Editing a nanobody against a GNAT family N-acetyltransferase

The starting design is a nanobody (VHH) that rests against a helix and a nearby strand of its target, a GNAT family N-acetyltransferase from Micrococcales. All structures and outcomes here come from computation rather than measurement, and real binding may differ.

Target sequence: MGPTDLAVEQGTPDDVTQAVALLDGARRWLHERSIDQWRHAIPAEVVLGDAERGELFVVRDQSGLQAIITVTDHDAETWGTDTAPALYVHRLAVAQASRGRGLGHELLSWASARAADQRKTFVRLDCTDDNHGLRRFYESQGFQHVRDTTVTAPGSTRVLGSSLYQRAVASPDRGPGRHGDERSDARRT

Starting nanobody: QVQLQESGGGSVQAGGSLRLSCVASGSISGIFLMDWYRQAPGKQRELVAGIFSSGYTIYGDFVKGRFTISRDNAKNTVYLQMDSLKPEDTAVYYCAATSRIGPGRYGTYWGHGTQVTVSS

Computed backbone of the complex, before any changes:
């Protein structure tokens, strides 16, 4: 029995309660393993905002919401002045009952197809640098490490590391005989 | 709907080569990405290689350099050339296609898989 065909749908405000429950389940799983990713619960207001902006996407089956992903056109807080055309992935979560069905990679494949359709160059994402399992998963899905960054949590002495990843979905600069990039600084490789 | 049919699997000795093929049929004009995935018993499904409609290719880190994905648009066929095969490459290999199925909507379609077995 092979994998089952799936569709990714735009989420709505009606999905927020289940989406928050999915995120909380993923957070609790990480906390039990002492991983700092999503140390605090993600507020429902954040997920509602994702849905209201049309940035939340979901996978459903007969038993309900099985996976979520938020995609945006920018993430200056994380990527700073690196403004390469990209689709930014946030809040990717898979229901525990659906783990092992490959929904994580299907959503990343969907994000890559969407990014290519929107003429972006990259899909981008990040995770805490101590989440070695998620880093290995991203690398197994063809994502390349770009850099680490650090943040100091407000009211805390802890410096938290974040690892930034991207996967190219187009390379206008990668062919023989390509004309000069109208951007004066075509960064490829 | 999109239908995918894999072929080219089989048994080979370590160090050998195989070429997998995946033929797409049906409503294929919406396809933006065709991938090969593999799954060994007890392991998660993992990306092997992908090719976008633009011709851009991606590879999983573990197989980069040994495998090559390519496409023949006239035949709606994607190939995976697998060289320097190792026993750990033993798995069921699946073809997948990501296609537009409506405004802002994409679906993923899967083949039935083809077994690759690499013996020591």
């Amino acid at each position: 029995m092979g994998p089952t065909d799936l569709a990714v749908e735009q989420g709505t405000p009606d999905d927020v309660t289940q989406a928050v429950a999915l995120l909380d389940g993923a957070r609790r799983w990480l906390h039990e393993r002492s991983i700092d990713q999503w140390r605090h619960a993600i507020p429902a207001e954040v997920v509602l905002g994702d849905a209201e902006r049309g940035e939340l996407f979901v996978v459903r089956d007969q038993s309900g919401l099985q996976a979520i992903i938020t995609v945006t056109d920018h993430d200056a807080e994380t990527w700073g002045t690196d403004t390469a055309p990209a689709l930014y992935v946030h809040r990717l979560a898979v229901a525990q009952a659906s783990r092992g069905r490959g929904l994580g990679h299907e959503l990343l494949s969907w994000a890559s197809a969407r990014a290519a359709d929107q003429r972006k160059t990259f899909v981008r994402l990040d995770c805490t640098d101590d989440n070695h399992g998620l880093r290995r998963f991203y690398e197994s899905q063809g994502f390349q490490h770009v850099r680490d960054t650090t943040v100091t949590a407000p009211g805390s002495t802890r410096v938290l590391g974040s690892s930034l990843y991207q996967r190219a979905v187009a390379s206008p600069d990668r062919g023989p005989g390509r004309h000069g990039d109208e951007r004066s600084d075509a960064r490829r490789t | 709907q999109v239908q995918l049919q894999e072929s080219g699997g089989g048994s080979v000795q370590a160090g050998g080569s195989l070429r997998l093929s995946c033929v797409a049929s049906g409503s294929i004009s919406g396809i933006f990405l065709m991938d090969w995935y593999r799954q060994a018993p007890g392991k998660q499904r993992e990306l092997v290689a992908g090719i976008f409609s633009s011709g851009y290719t991606i590879y999983g880190d573990f197989v980069k350099g040994r495998f090559t994905i390519s496409r023949d648009n006239a035949k709606n066929t994607v190939y995976l050339q697998m060289d320097s095969l190792k026993p750990e490459d033993t798995a069921v290999y699946y073809c997948a296609a990501t296609s537009r199925i409506g405004p802002g909507r994409y679906g993923t379609y899967w083949g039935h898989g083809t077994q690759v077995t690499v013996s020591s």

Residues are numbered sequentially along each chain, not by an antibody scheme. Along the target helix, the binder's Tyr37 meets His105, Thr98 hydrogen-bonds to Ser109, Phe32 covers Ala113 and Arg100 forms a salt bridge with Asp117. The binder's Tyr106 lies against the same helix, while its CDR2 residues Phe52, Tyr56 and Ile58 cover target Arg167 to Ser171.

Each mutant is made from, and compared with, the reference, meaning the best design so far. Edits carry forward only when a mutant becomes the reference.

1. What does Y56W, a larger aromatic ring in CDR2, do? Prediction: binding is about unchanged, and the reference stays. Tryptophan covers target Ala168 to Ser171 as tyrosine does, reaches Pro172 and hydrogen-bonds to the Ala168 backbone. The binder's Tyr37 also gains a hydrogen bond to target Ser109. Added contacts need not add up to a better design.

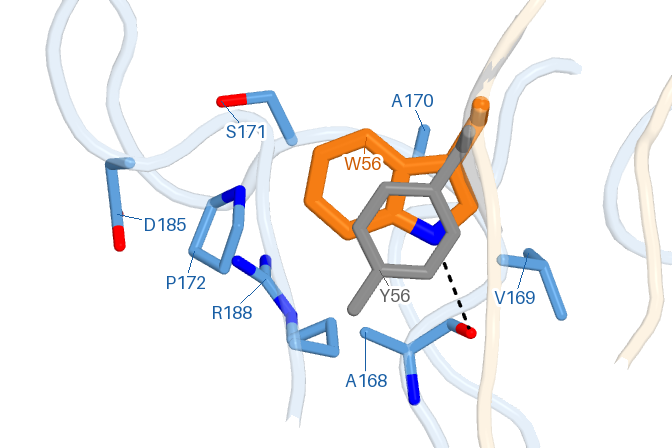
Y56W beside target Ala168 to Pro172, with the old side chain gray, the new one orange and target residues blue. The close-ups each come from a single predicted structure, whose polar contacts are dashed; only those that persist from model to model count as bonds in the text.

2. How does I58L, a swap of isomers in CDR2, fare? Prediction: the mutant is a poorer predicted binder. Ile58 rests against target Arg167, but with leucine the complex cannot be placed reliably. Since only the side chain's branching differs, shape may matter here as much as hydrophobicity.

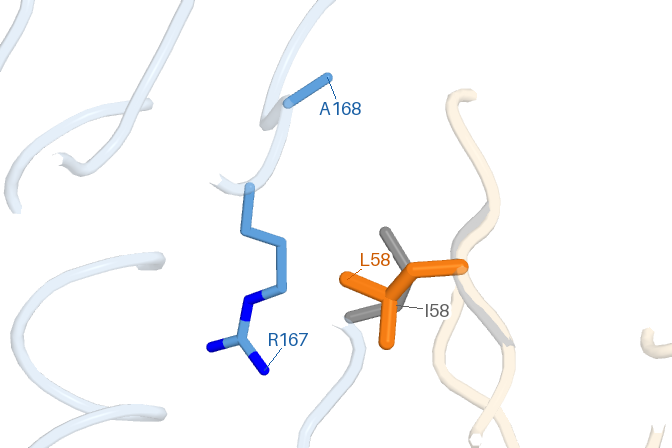
I58L laid onto the reference pose, near target Arg167 and Ala168.

3. What follows from Y59T+Y109D, in CDR2 and CDR3? Prediction: the pair is predicted to diminish binding. Neither tyrosine has a steady target contact in the reference, and the mutant's position is uncertain. The contacts do not explain the loss, and neither edit can be singled out.

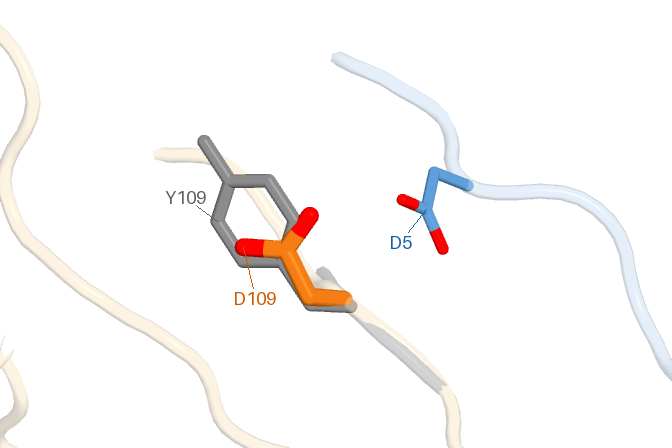
Y109D laid onto the reference pose, near target Asp5.

4. And Y106N+Y109R, both in CDR3? Prediction: this mutant is predicted to bind more weakly, with no dependable binding arrangement. The binder's Tyr106 lies against target Trp110, Ala113 and Arg114 and hydrogen-bonds to Asp117. Asparagine is probably too small to do both jobs, although the arginine at binder position 109 may share responsibility.

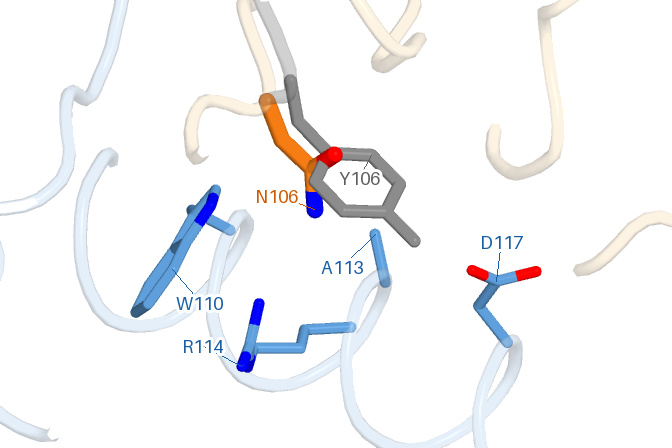
Y106N laid onto the reference pose, near target Trp110, Ala113, Arg114 and Asp117.

5. What happens with L33F in CDR1? Prediction: the edit is predicted to diminish binding. Leu33 only grazes target Ser109, and the phenylalanine mutant settles into no reliable pose. A light contact does not guarantee spare room, and the rigid ring may crowd its neighbors.

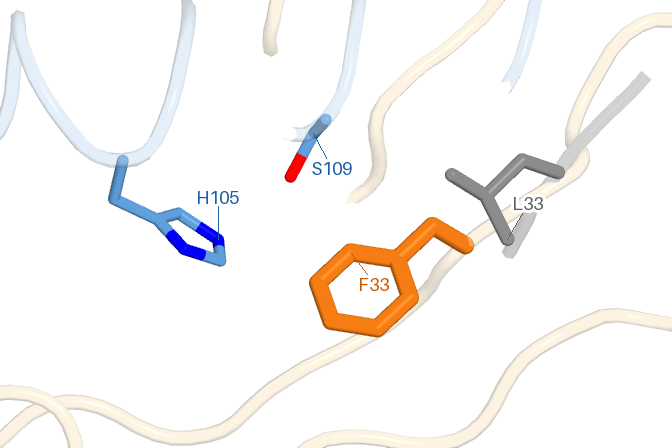
L33F near target His105 and Ser109.

6. What about T108I, from polar to hydrophobic in CDR3? Prediction: the mutant is predicted to bind much more tightly and becomes the reference. Threonine only brushes target Glu106, whereas isoleucine nestles against Leu6 and Glu106 and forms a backbone hydrogen bond with Leu6. Elsewhere, the binder's Gly104 pairs with the backbone of target Gln10, its Arg105 forms a salt bridge with Glu9, and its Leu33 meets Ala113. A hydrophobic anchor seems to settle CDR3 along the target's N-terminal strand.

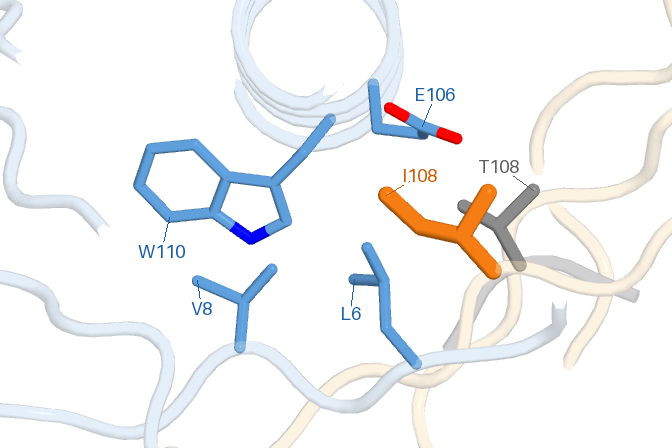
T108I among target Leu6, Val8, Glu106 and Trp110.

7. How does L33V+Y106E, in CDR1 and CDR3, compare? Prediction: it is a far poorer predicted binder and cannot be positioned with confidence. In the reference, the binder's Leu33 touches target Ala113, while its Tyr106 lies against target Trp110 and shares a backbone hydrogen bond with Val8. Valine has less reach, and glutamate replaces a ring with a negative charge near target Asp117. Either could be costly.

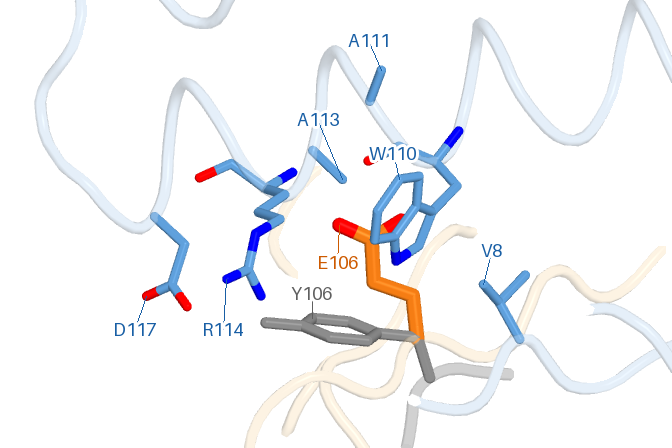
Y106E laid onto the reference pose, near target Val8, Trp110, Arg114 and Asp117.

8. What comes of D35Y+R105Q, which removes a charge from both CDR1 and CDR3? Prediction: the mutant is predicted to bind much more weakly. The binder's Asp35 hydrogen-bonds to target Ser109, which tyrosine merely leans against. Glutamine loses Arg105's salt bridge to target Glu9 and only skims Val8 and Glu9. Both polar links disappear together, so their separate costs are unknown.

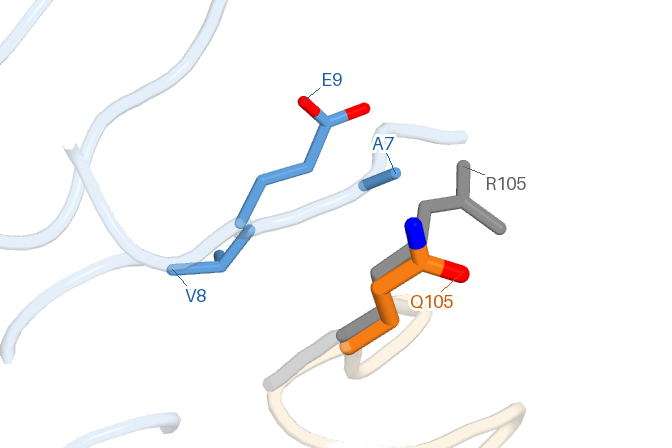
R105Q beside target Ala7, Val8 and Glu9.

9. What is the effect of F52Y+Y109S, in CDR2 and CDR3? Prediction: the pair is predicted to diminish binding sharply. Tyr52 keeps phenylalanine's contacts with target Ala116 and Val169 but loses Ser112, perhaps because the added hydroxyl fits poorly. The binder's Tyr109 now rests on target Asp5, which serine hardly reaches. A new contact between binder Trp110 and target His105 does not compensate, and either edit could be responsible.

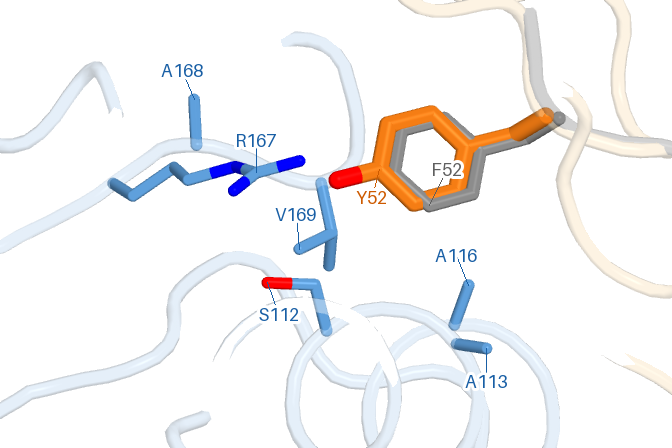
F52Y near target Ser112, Ala116 and Val169.

10. How does I108T+Y109N, at adjacent CDR3 positions, turn out? Prediction: this is a much poorer predicted binder, with no well-defined pose. It gives up both the isoleucine against target Leu6 and Glu106 and the ring against Asp5. Mutant 6 suggests that the return to threonine matters, but asparagine's share is unresolved.

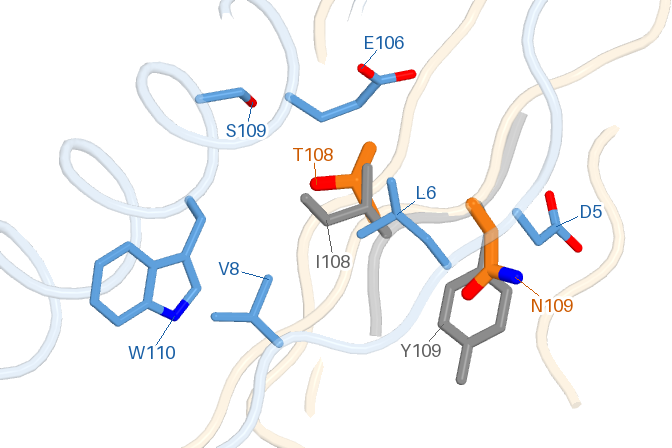
I108T+Y109N laid onto the reference pose, near target Asp5, Leu6 and Glu106.

11. What does Y106W, one aromatic for another in CDR3, do? Prediction: the mutant is predicted to bind far more weakly. Tryptophan keeps the backbone bond to target Val8 and the contact with target Trp110, though the binder's Leu33 loses Ala113. The contacts hardly explain so large a drop. The bulkier ring may fit awkwardly between strand and helix.

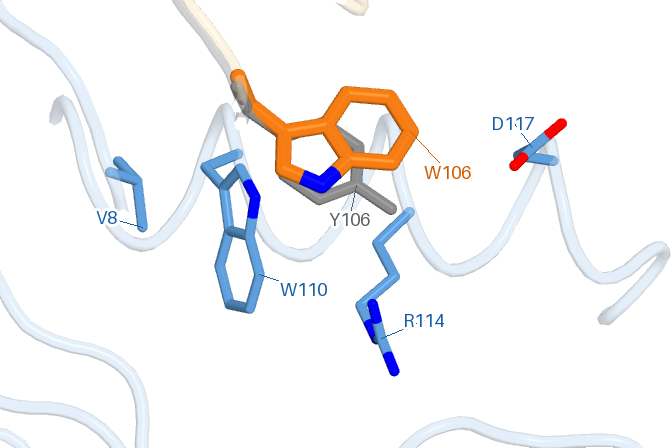
Y106W among target Val8, Trp110, Arg114 and Asp117.

12. What about Y56W+P103E, in CDR2 and CDR3? Prediction: the pair is predicted to boost binding, and both edits enter the reference. Trp56 again adds contact with target Pro172 and a hydrogen bond to the Ala168 backbone. Neither proline nor glutamate at binder position 103 touches the target steadily. The binder's Asp61 gains contact with target Glu139, while its Trp110 loses a hydrogen bond to target Glu106. This mutant alone cannot apportion the credit.

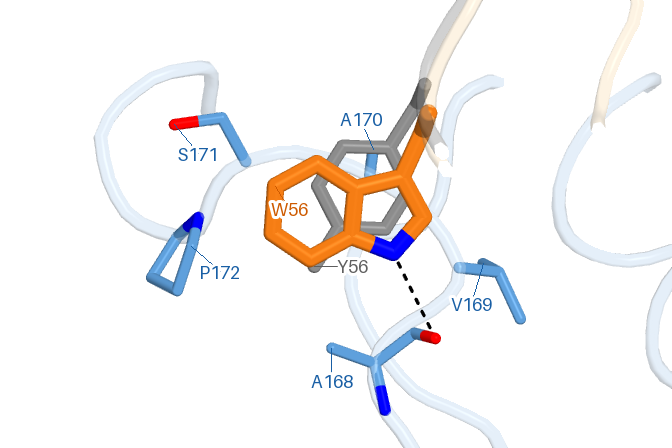
Y56W beside target Ala168 to Pro172.

13. What follows from R105V in CDR3? Prediction: the mutant is a far poorer predicted binder. Valine touches target Glu9 but cannot form arginine's salt bridge. The binder's Gly104 also loses its backbone bond to target Gln10, its Trp110 leaves Thr4 and its Asp61 leaves Glu139. Together with mutant 8, this suggests that the charge pair helps hold CDR3 against the strand.

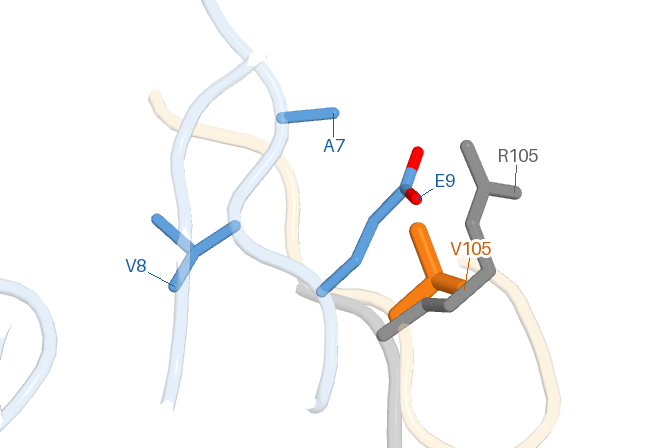
R105V beside target Ala7, Val8 and Glu9.

14. How does I108M, another hydrophobic residue in CDR3, fare? Prediction: it is predicted to bind more weakly. Methionine keeps the backbone bond to target Leu6 and still touches Leu6 and Glu106, so the contacts offer no explanation. The site may prefer a residue that is both nonpolar, unlike threonine, and compact, unlike flexible methionine.

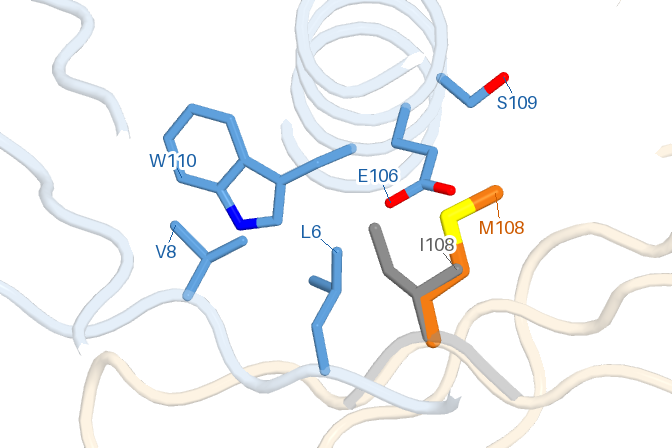
I108M among target Leu6, Val8, Glu106 and Trp110.

15. What happens when G104N adds a side chain in CDR3? Prediction: the mutant is a better predicted binder and becomes the reference. Asparagine keeps glycine's backbone bond to target Gln10, adds contact with Gln10 and Phe57, and hydrogen-bonds to Arg114. The binder's Arg105 fits closer against target Glu9, and its Trp110 regains the hydrogen bond to target Glu106. The small amide probably helps by linking the target's strand and helix.

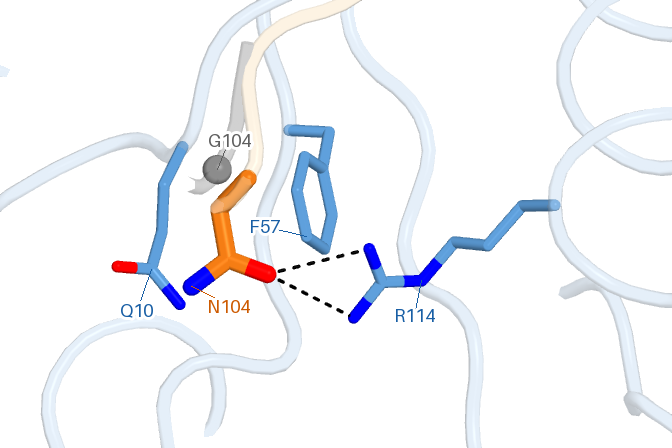
G104N among target Gln10, Phe57 and Arg114.

16. What does W56Y, restoring the original CDR2 residue, do? Prediction: the edit is predicted to diminish binding. Tyrosine still covers target Ala168 to Ser171 but gives up Pro172 and the backbone hydrogen bond, and the binder's Asp61 loses target Glu139. Tryptophan thus helps here although it made little difference in mutant 1, so its value seems to depend on the rest of the binder.

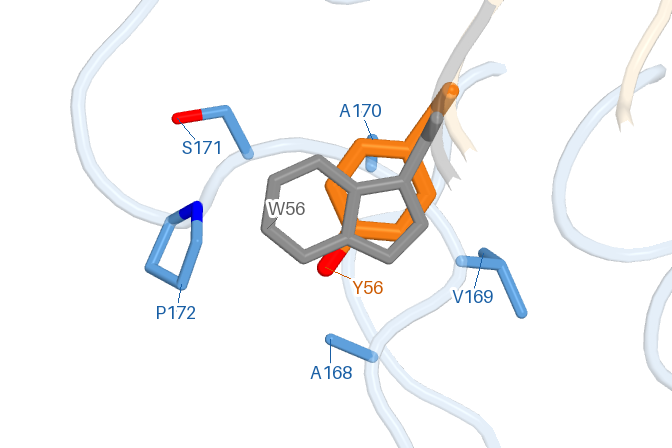
W56Y beside target Ala168 to Pro172.

17. And Y109F, which removes a hydroxyl in CDR3? Prediction: the mutant is predicted to bind more weakly. Phenylalanine rests on target Asp5 just as tyrosine does, though the binder's Asp61 again loses target Glu139. The hydroxyl has no evident hydrogen bond to the target, so the contacts leave its benefit unclear.

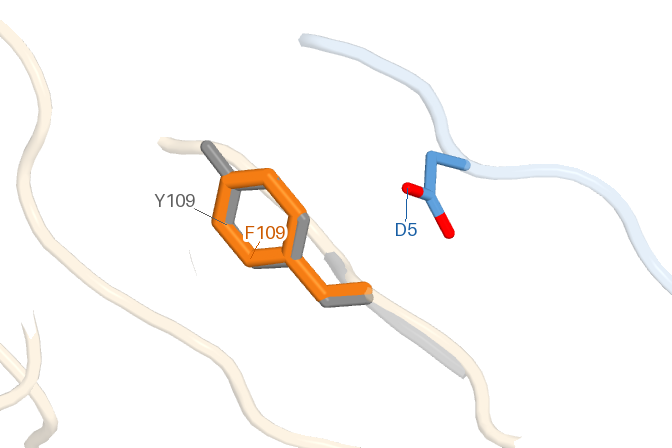
Y109F beside target Asp5.

18. How does R100K, one basic residue for another in CDR3, compare? Prediction: expected binding stays about the same, and the reference keeps arginine. Lysine preserves the salt bridge with target Asp117 and also lies against that residue. Positive charge appears to matter more here than which side chain supplies it.

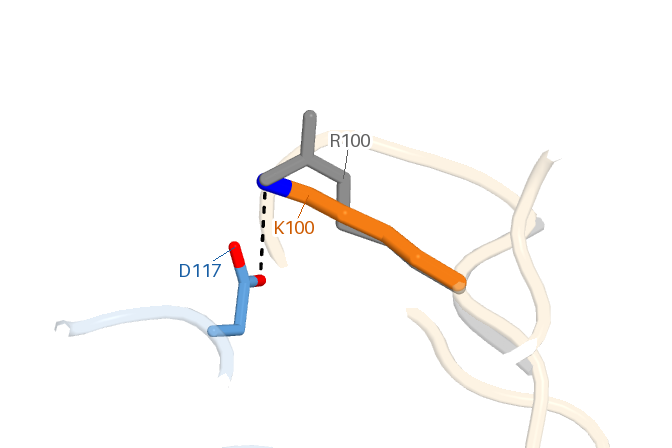
R100K beside target Asp117.

The best design is mutant 15, which carries Y56W+P103E+G104N+T108I. It has a confidently modelled interface and is predicted to bind much more tightly than the starting design.

Final nanobody: QVQLQESGGGSVQAGGSLRLSCVASGSISGIFLMDWYRQAPGKQRELVAGIFSSGWTIYGDFVKGRFTISRDNAKNTVYLQMDSLKPEDTAVYYCAATSRIGENRYGIYWGHGTQVTVSS

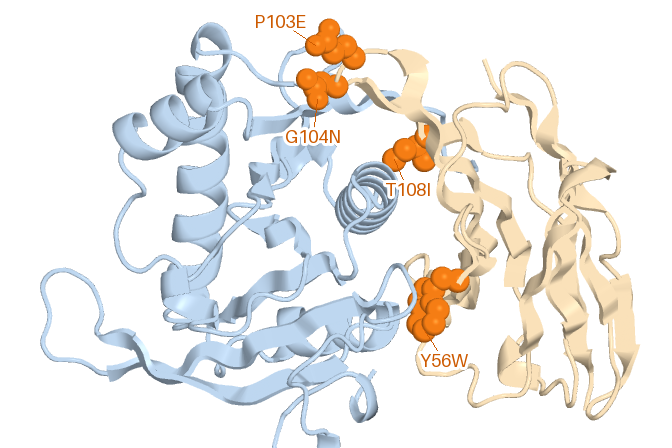
The final complex, with the target pale blue, the binder pale orange and the side chains that differ from the start as orange spheres.

What does this target want from a binder? The predictions favor a CDR3 that pairs backbone to backbone with target Leu6, Val8 and Gln10. In that loop they favor compact, hydrophobic Ile108 against target Leu6, Arg105 opposite target Glu9, and the amide of Asn104 reaching target Arg114. Tyrosine is preferred at binder positions 106 and 109, against target Trp110 and Asp5 respectively, and either arginine or lysine serves at position 100, opposite target Asp117.

Outside CDR3, the predictions favor Trp56 along target Ala168 to Pro172 and Ile58 against target Arg167. They also support keeping the binder's Phe52 on target Ala116 and Val169 and its Asp35 bonded to target Ser109, though these were changed only alongside other edits. Glu103 has no demonstrated benefit of its own.

The predictions disfavor losing the charge at binder position 105, placing threonine or methionine at 108, and enlarging the side chain at 33 or 106. Even mild swaps such as I58L and Y109F are predicted to weaken binding, so keeping the chemical class of a side chain is often not enough.